# Mutating a minibinder against a SAM domain protein

The target is a SAM domain-containing protein from Sauria. Its binding site combines short helices and loops, with hydrophobic side chains bordered by polar and acidic ones.

Target sequence: LGGEGCGRDPDCSVPLPPPSSVKKEKPSDPVEWTVMDVVDYFTEAGFAEQASAFQEQEIDGKSLLLMQRTDVLTGLSIRLGPALKIYEYHIKVLQQSHFEEDEVDSFLG

Starting binder, 63 residues: SIKKKFIELIKELAKIYSYEEALKKIDEIVKENGLTLSAKIIFREILKSIFKNGDFKEFLKKN

The two are predicted to dock like this:
């Protein structure tokens, strides 16, 4: 039975691809994001120009999950087009995902 | 901290004003004190919580 651990065991060489070794990984749950985690999220999503507004207004993850549509459209002082995209495609989605994780009952529970 | 002091102010607003009027007062306070949108969002949530607890009670006024 020798060589059993070396036969087909790709886990022996754990893949740690260095390309994803960015600085700090933000928490997976947006409610725990700091202001800078929020800024990084929107920068990576293609809204770098608008991401500074979140920093200026000190929007952390908790505030992000509590924002209403009007807060985004009128409270960040950003142009309406990007504000609509940020709300509809990002903030609303993050809010829905957060609440659906709390609302999903176990099927087998 | 300063946010905690504003929380007490929001509770006092809820005793005096309707929800809509208290929101206007919060907006004025945020603007007058140079506070951020984050502060407004938090204050609004606190106000909602106070009114949702059935408080503002019209009931009365039992004060």

All structures and outcomes here come from prediction, not measurement. Each step mutates the baseline, the best design so far. Residues belong to the binder unless marked as the target's.

The starting binder docks through helix 3 and the preceding Thr36, which lies against target Gln57 and Glu58.

## Step 1: Lys31Arg + Lys62Leu

Neither Lys31 in helix 2 nor Lys62 in the tail steadily touches the target. Do these mutations leave affinity intact?

Yes, predicted affinity is about the same, and the baseline stays. The replacements make no steady contact either.

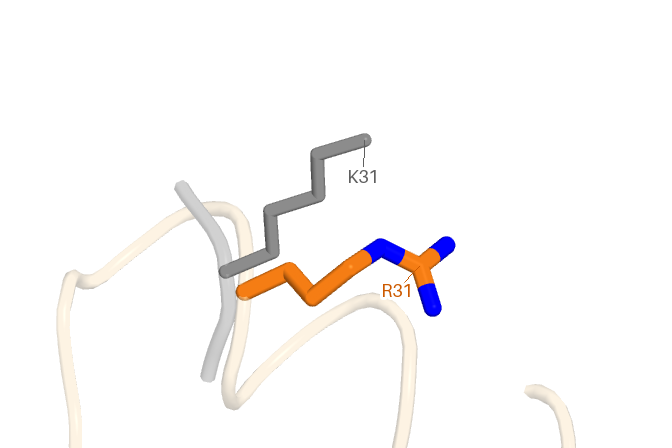
Lys31Arg, with no target residue close enough to draw; close-ups show old side chains gray, new ones orange and target residues blue. These views use one predicted model apiece and draw its polar contacts as dashes; only those that persist from model to model count as bonds in the text.

## Step 2: Lys24Arg + Ser38Ala

Lys24 in helix 2 lacks contacts. Ser38 in helix 3 hydrogen-bonds to target Ser63 and the backbones of target Gln57 and Glu58. Is this variant a better or worse binder?

Neither; it is predicted to be comparable, so the baseline stands. Ala38 keeps only the backbone bond to target Gln57 and packing against target Glu58, suggesting the hydroxyl is dispensable.

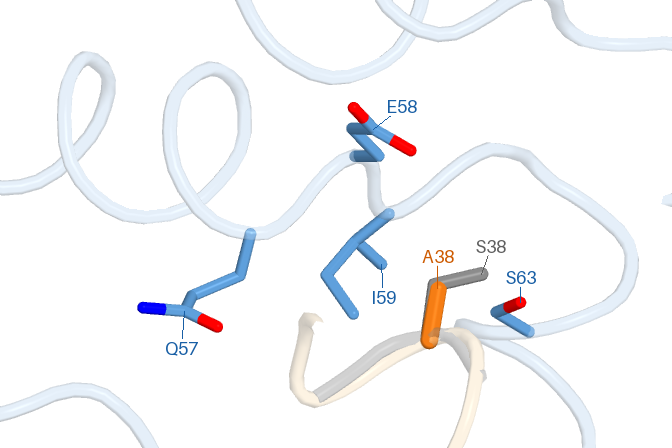
Ser38Ala beside target Gln57, Glu58 and Ser63.

## Step 3: Leu37Tyr + Ser38Ala + Arg44Tyr

Alongside Ser38, Leu37 nestles among target Gln57, Ile59, Asp71, Gly75 and Leu76. Arg44 rests against target Gln68 and forms a salt bridge with target Asp71. How does the variant compare with the baseline?

Predicted binding is far worse, with no reliable docking. Since Ala38 is tolerated in step 2, suspicion falls on the tyrosines: one may crowd the leucine's pocket, and the other removes a positive charge.

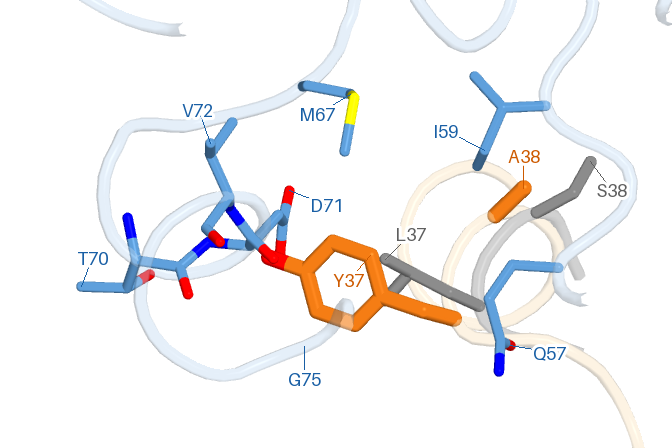
Leu37Tyr + Ser38Ala overlaid on the baseline pose, near target Gln57, Ile59 and Asp71.

## Step 4: Arg44Tyr + Lys48Arg

Arg44 pairs with target Asp71, while Lys48, a turn further along, grazes target Gln68. Would one anticipate weaker binding?

Yes, weaker binding is predicted. Neither replacement holds a contact. Lys40 now pairs with target Asp71, apparently without making up for the arginine.

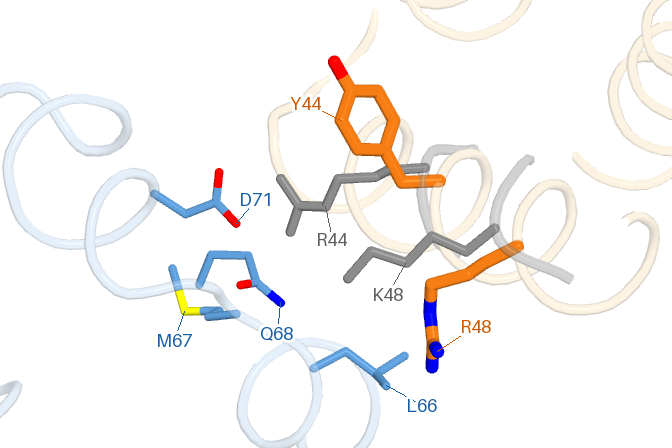
Arg44Tyr + Lys48Arg near target Gln68 and Asp71.

## Step 5: Ile42Ala + Arg44Lys

Ile42 brushes target Ser63, and Arg44 supplies the salt bridge. Does affinity survive these mutations?

No, predicted affinity drops. Both positions lose contact. Lysine keeps the charge but may lack the reach and geometry of arginine's guanidinium group; Ala42 could also contribute.

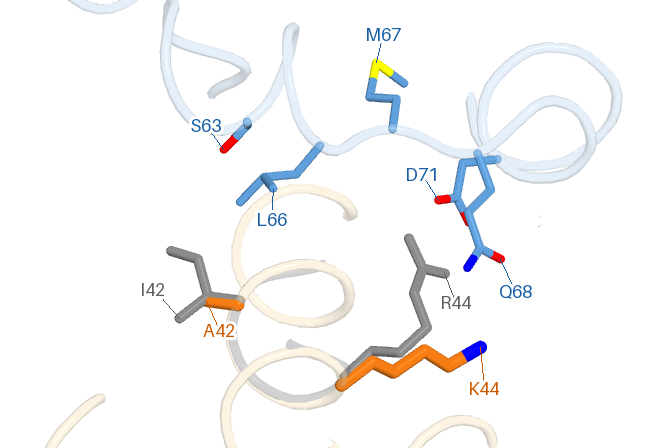
Ile42Ala + Arg44Lys near target Ser63, Gln68 and Asp71.

## Step 6: Leu37Phe + Ser38Thr + Ile42Met

Leu37 fills its pocket, Ser38 bonds to target Ser63, and Ile42 lies lightly against that serine. Does this make a better or worse binder?

A far worse one, as modelled, with no dependable pose. The ring at 37 may be too bulky, though the three effects cannot be separated.

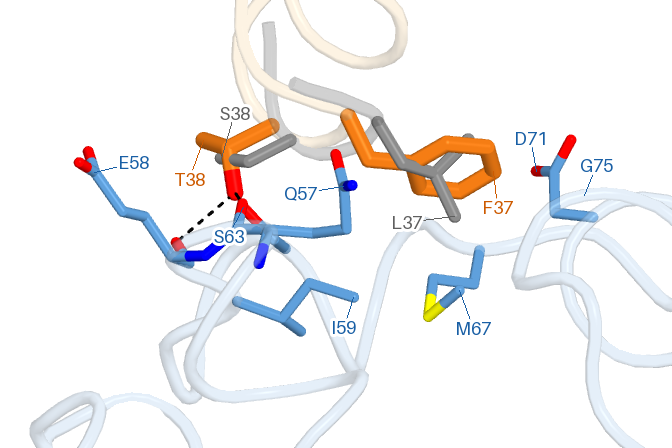
Leu37Phe + Ser38Thr near target Gln57, Ile59 and Ser63.

## Step 7: Ile41Pro + Arg44Gln

Ile41 packs against target Ser63, Leu66 and Met67, a turn from Arg44's salt bridge. How does binding compare with the baseline?

It is predicted to be much weaker, and the placement is uncertain. Proline probably disturbs helix 3 and sacrifices hydrophobic packing, while glutamine cannot form a salt bridge.

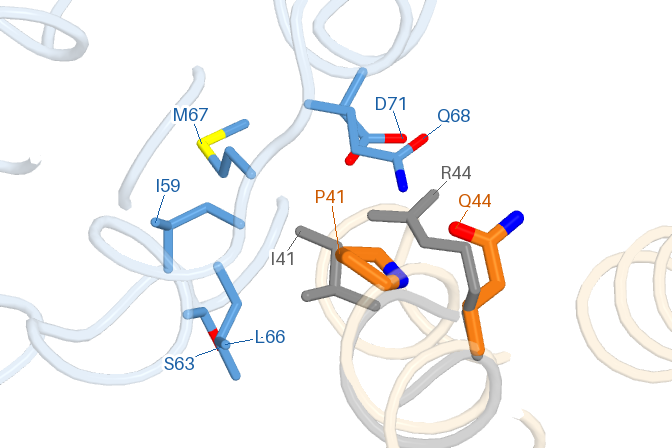
Ile41Pro + Arg44Gln overlaid on the baseline pose, near target Leu66, Met67 and Asp71.

## Step 8: Leu37Phe + Arg44Gln

Leu37 and Arg44 both touch target Asp71, the leucine also reaching target Ile59 and Leu76. Should we expect weaker binding?

Yes, far weaker binding is expected, without a trustworthy pose. Every variant with an aromatic residue at 37 fares badly, consistent with a tight pocket, although each carries other mutations.

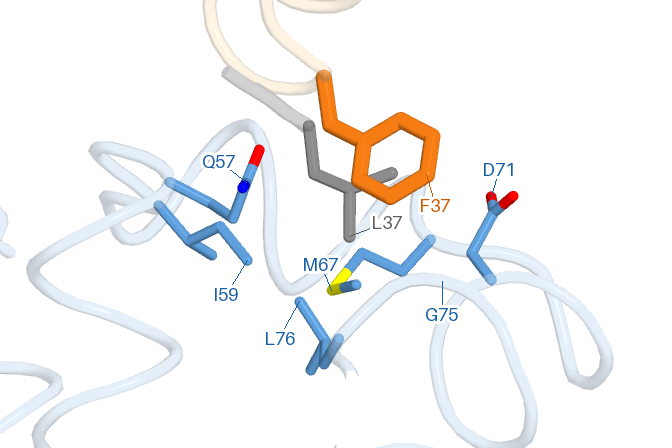
Leu37Phe among target Ile59, Gly75 and Leu76.

## Step 9: Ile41Asn + Arg44Lys

Ile41 covers target Leu66 and Met67, and Arg44 engages target Asp71. Is affinity preserved?

No, predicted affinity falls sharply and no convincing complex emerges. Lys44 accompanies a smaller loss in step 5, so polar asparagine on this hydrophobic patch probably adds to the damage.

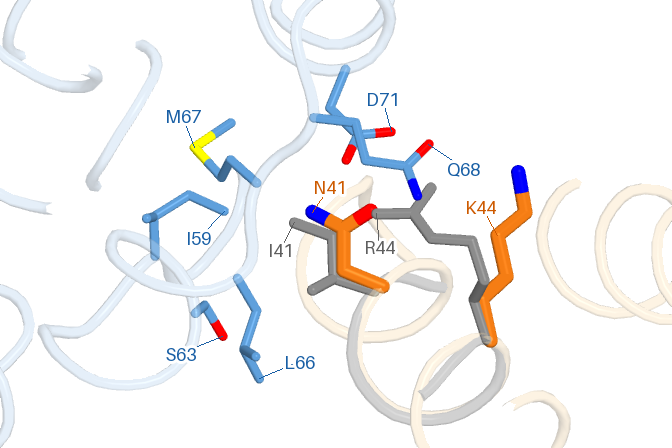
Ile41Asn + Arg44Lys overlaid on the baseline pose, near target Leu66, Met67 and Asp71.

## Step 10: Glu45Gly + Lys48Tyr

In helix 3, Glu45 leans on target Leu66 and Lys48 skims target Gln68. Is the result a better or worse binder?

A better one, by prediction, and it becomes the baseline. The pose shifts: Tyr48 hydrogen-bonds to target Ser106 and packs against target Phe107, which Gly45 just touches. Tyrosine offers both a ring and a hydroxyl, and glycine may make room, but neither is tested alone.

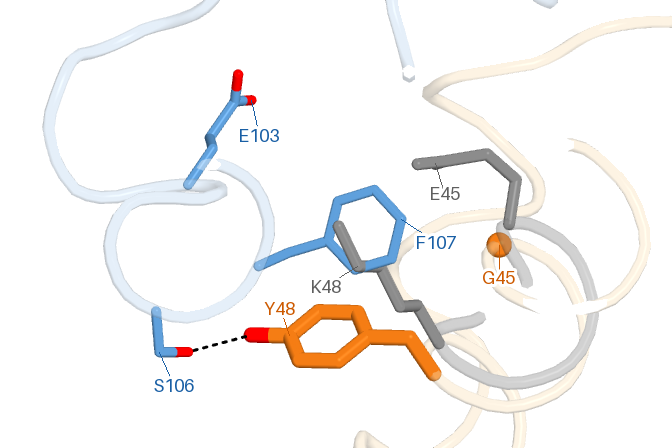
Glu45Gly + Lys48Tyr near target Ser106 and Phe107, with the old binder overlaid on the new pose.

## Step 11: Lys40Pro + Arg44Ala + Tyr48Phe

Lys40 grazes target Asp71. Arg44 pairs with that aspartate and now joins Tyr48 against target Phe107, while Tyr48 bonds to target Ser106. How does this variant measure up to the baseline?

Modelled binding is far worse. The binder sits differently, and all three positions lose contact. Proline within the helix, the missing salt bridge and the missing hydroxyl could each contribute.

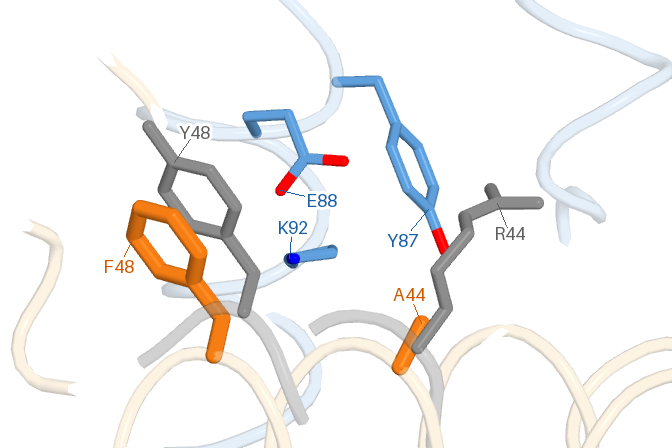
Arg44Ala + Tyr48Phe near target Tyr87, Glu88 and Lys92, with the old binder overlaid on the new pose.

## Step 12: Ile2Leu + Lys3Pro + Asn53Gly

Ile2 and Lys3 at the N-terminus, and Asn53 in the loop after helix 3, have no steady target contacts. Would one anticipate weaker binding?

No, better binding is predicted, and this becomes the baseline. The new residues make no steady contact, but Phe59 gains packing against target Phe107, and Lys62 meets target His98 through packing and a backbone hydrogen bond. Glycine may help the loop position helix 4, though the contacts do not identify the responsible mutation.

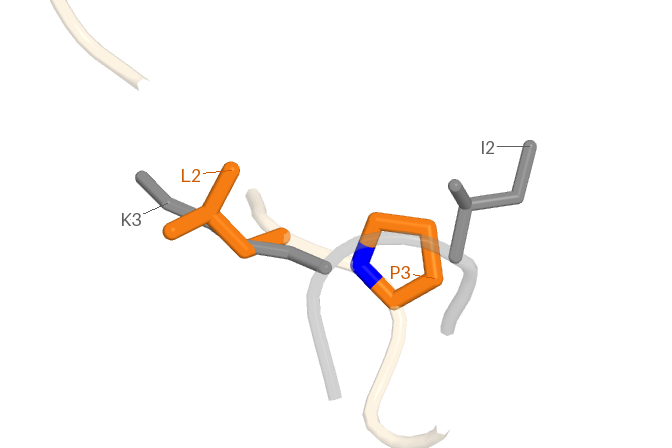
Ile2Leu + Lys3Pro, with the old binder overlaid on the new pose and no target residue close enough to draw.

## Step 13: Glu8Asp + Ile16Lys + Asp55Pro

Glu8 and Ile16 in helix 1 and Asp55, just before helix 4, all lack steady contacts. Does affinity hold?

No, computed affinity drops. Pro55 touches target Glu103, and Phe56 reaches target Phe99 and Phe107. However, Phe59 trades target Phe107 for target Val31, and Leu60 leaves target Lys62 and Leu66. Helix 4 seems to settle less favorably.

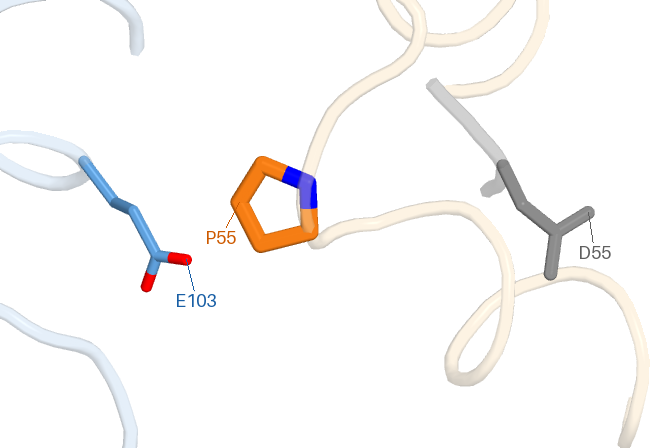
Asp55Pro beside target Glu103, with the old binder overlaid on the new pose.

## Step 14: Lys5Glu + Lys31Arg + Phe51Lys

Lys5, Lys31 and Phe51, in helices 1, 2 and 3, do not steadily touch the target. Do these mutations yield a better or worse binder?

A worse one, in the prediction, though the replacements also lack contacts. Phe56 again displaces Phe59 at target Phe107, and Leu60 and Lys62 lose their backbone bonds to target His98. Phe51 may support the fold, but the cause is unclear.

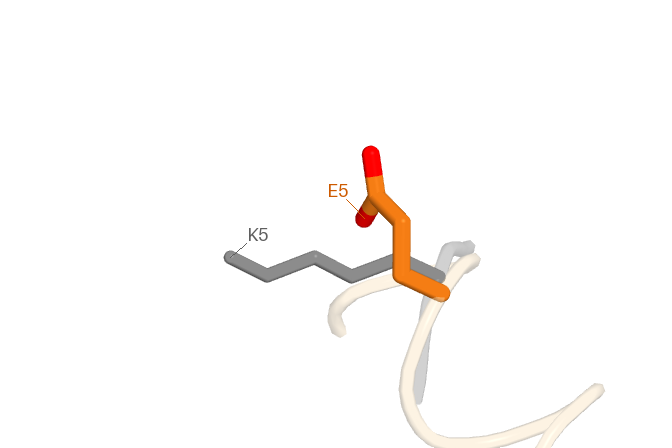
Lys5Glu, with no target residue close enough to draw.

## Step 15: Lys5Glu + Lys24Arg + Asp55Pro

None of Lys5, Lys24 or Asp55 holds a target contact. How does binding compare with the baseline?

It is predicted to be worse. Pro55 meets target Glu103, but Phe59 yields target Phe107 to Phe56, and Tyr48 loses its bond to target Ser106. The rigid proline may redirect helix 4.

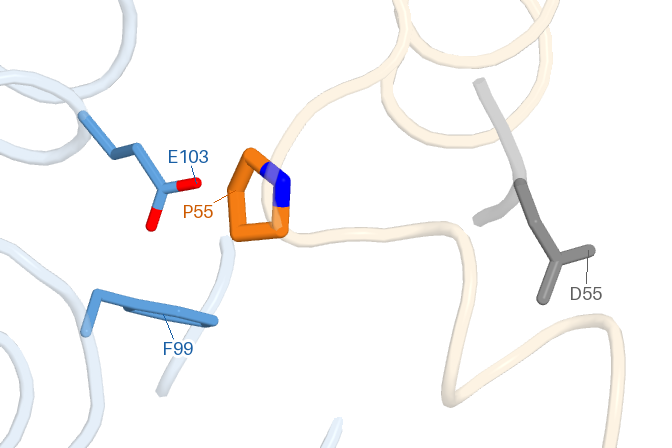
Asp55Pro near target Phe99 and Glu103, with the old binder overlaid on the new pose.

## Step 16: Lys31Arg + Asp55Pro

Lys31 and Asp55 both sit clear of the target. Should we expect weaker binding?

Yes, weaker binding is expected. Pro55 again touches target Glu103, with the same phenylalanine exchange and loss of Tyr48's hydrogen bond. Since Arg31 appears harmless in step 1, proline is the likelier cause.

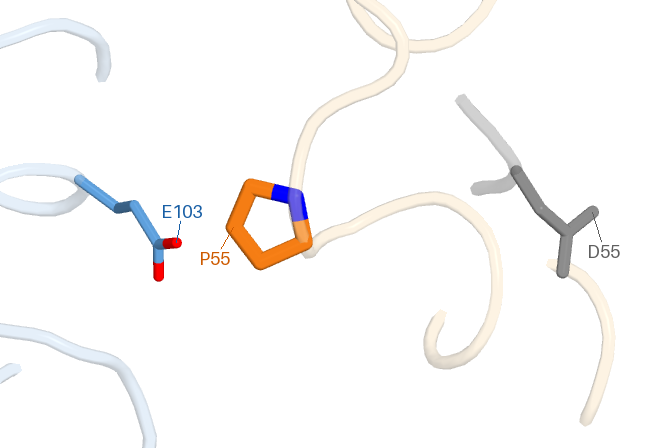
Asp55Pro beside target Glu103, with the old binder overlaid on the new pose.

## What this target wants

The best design comes from step 12 and carries Ile2Leu + Lys3Pro + Glu45Gly + Lys48Tyr + Asn53Gly. It is predicted to bind far better than the start, with a confidently modelled interface.

Final binder: SLPKKFIELIKELAKIYSYEEALKKIDEIVKENGLTLSAKIIFRGILYSIFKGGDFKEFLKKN

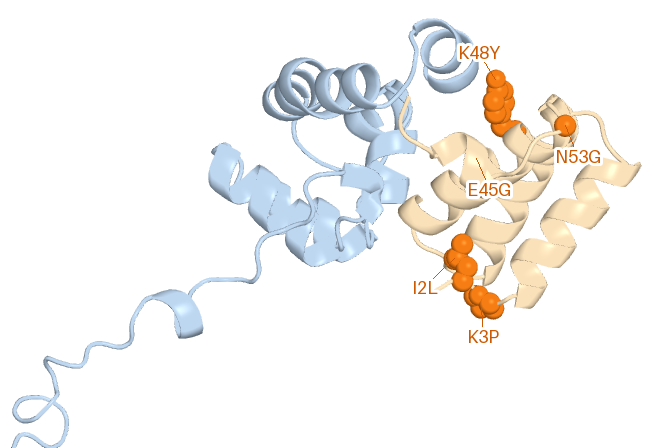
The final complex, target pale blue and binder pale orange, with side chains that differ from the start as orange spheres.

The predictions favor an intact helix 3 with aliphatic residues at 37 and 41: leucine against target Ile59 and Leu76, and isoleucine over target Leu66 and Met67. They favor arginine at 44 for target Asp71, and Tyr48, together with Gly45, for target Ser106 and Phe107. Position 38 accepts serine or alanine, its backbone bonding to target Gln57.

Beyond that helix, they favor hydrophobic Phe56, Phe59 and Leu60 against target Leu66, with Phe59 also on target Phe107 and the tail's backbone bonded to target His98.

Although always tested in combination, the changes to avoid appear to be aromatics at 37, a polar residue at 41, any tested replacement of Arg44, and proline at 40, 41 or 55. Even mutations away from the interface deserve care, since they can rearrange the predicted contacts of helix 4.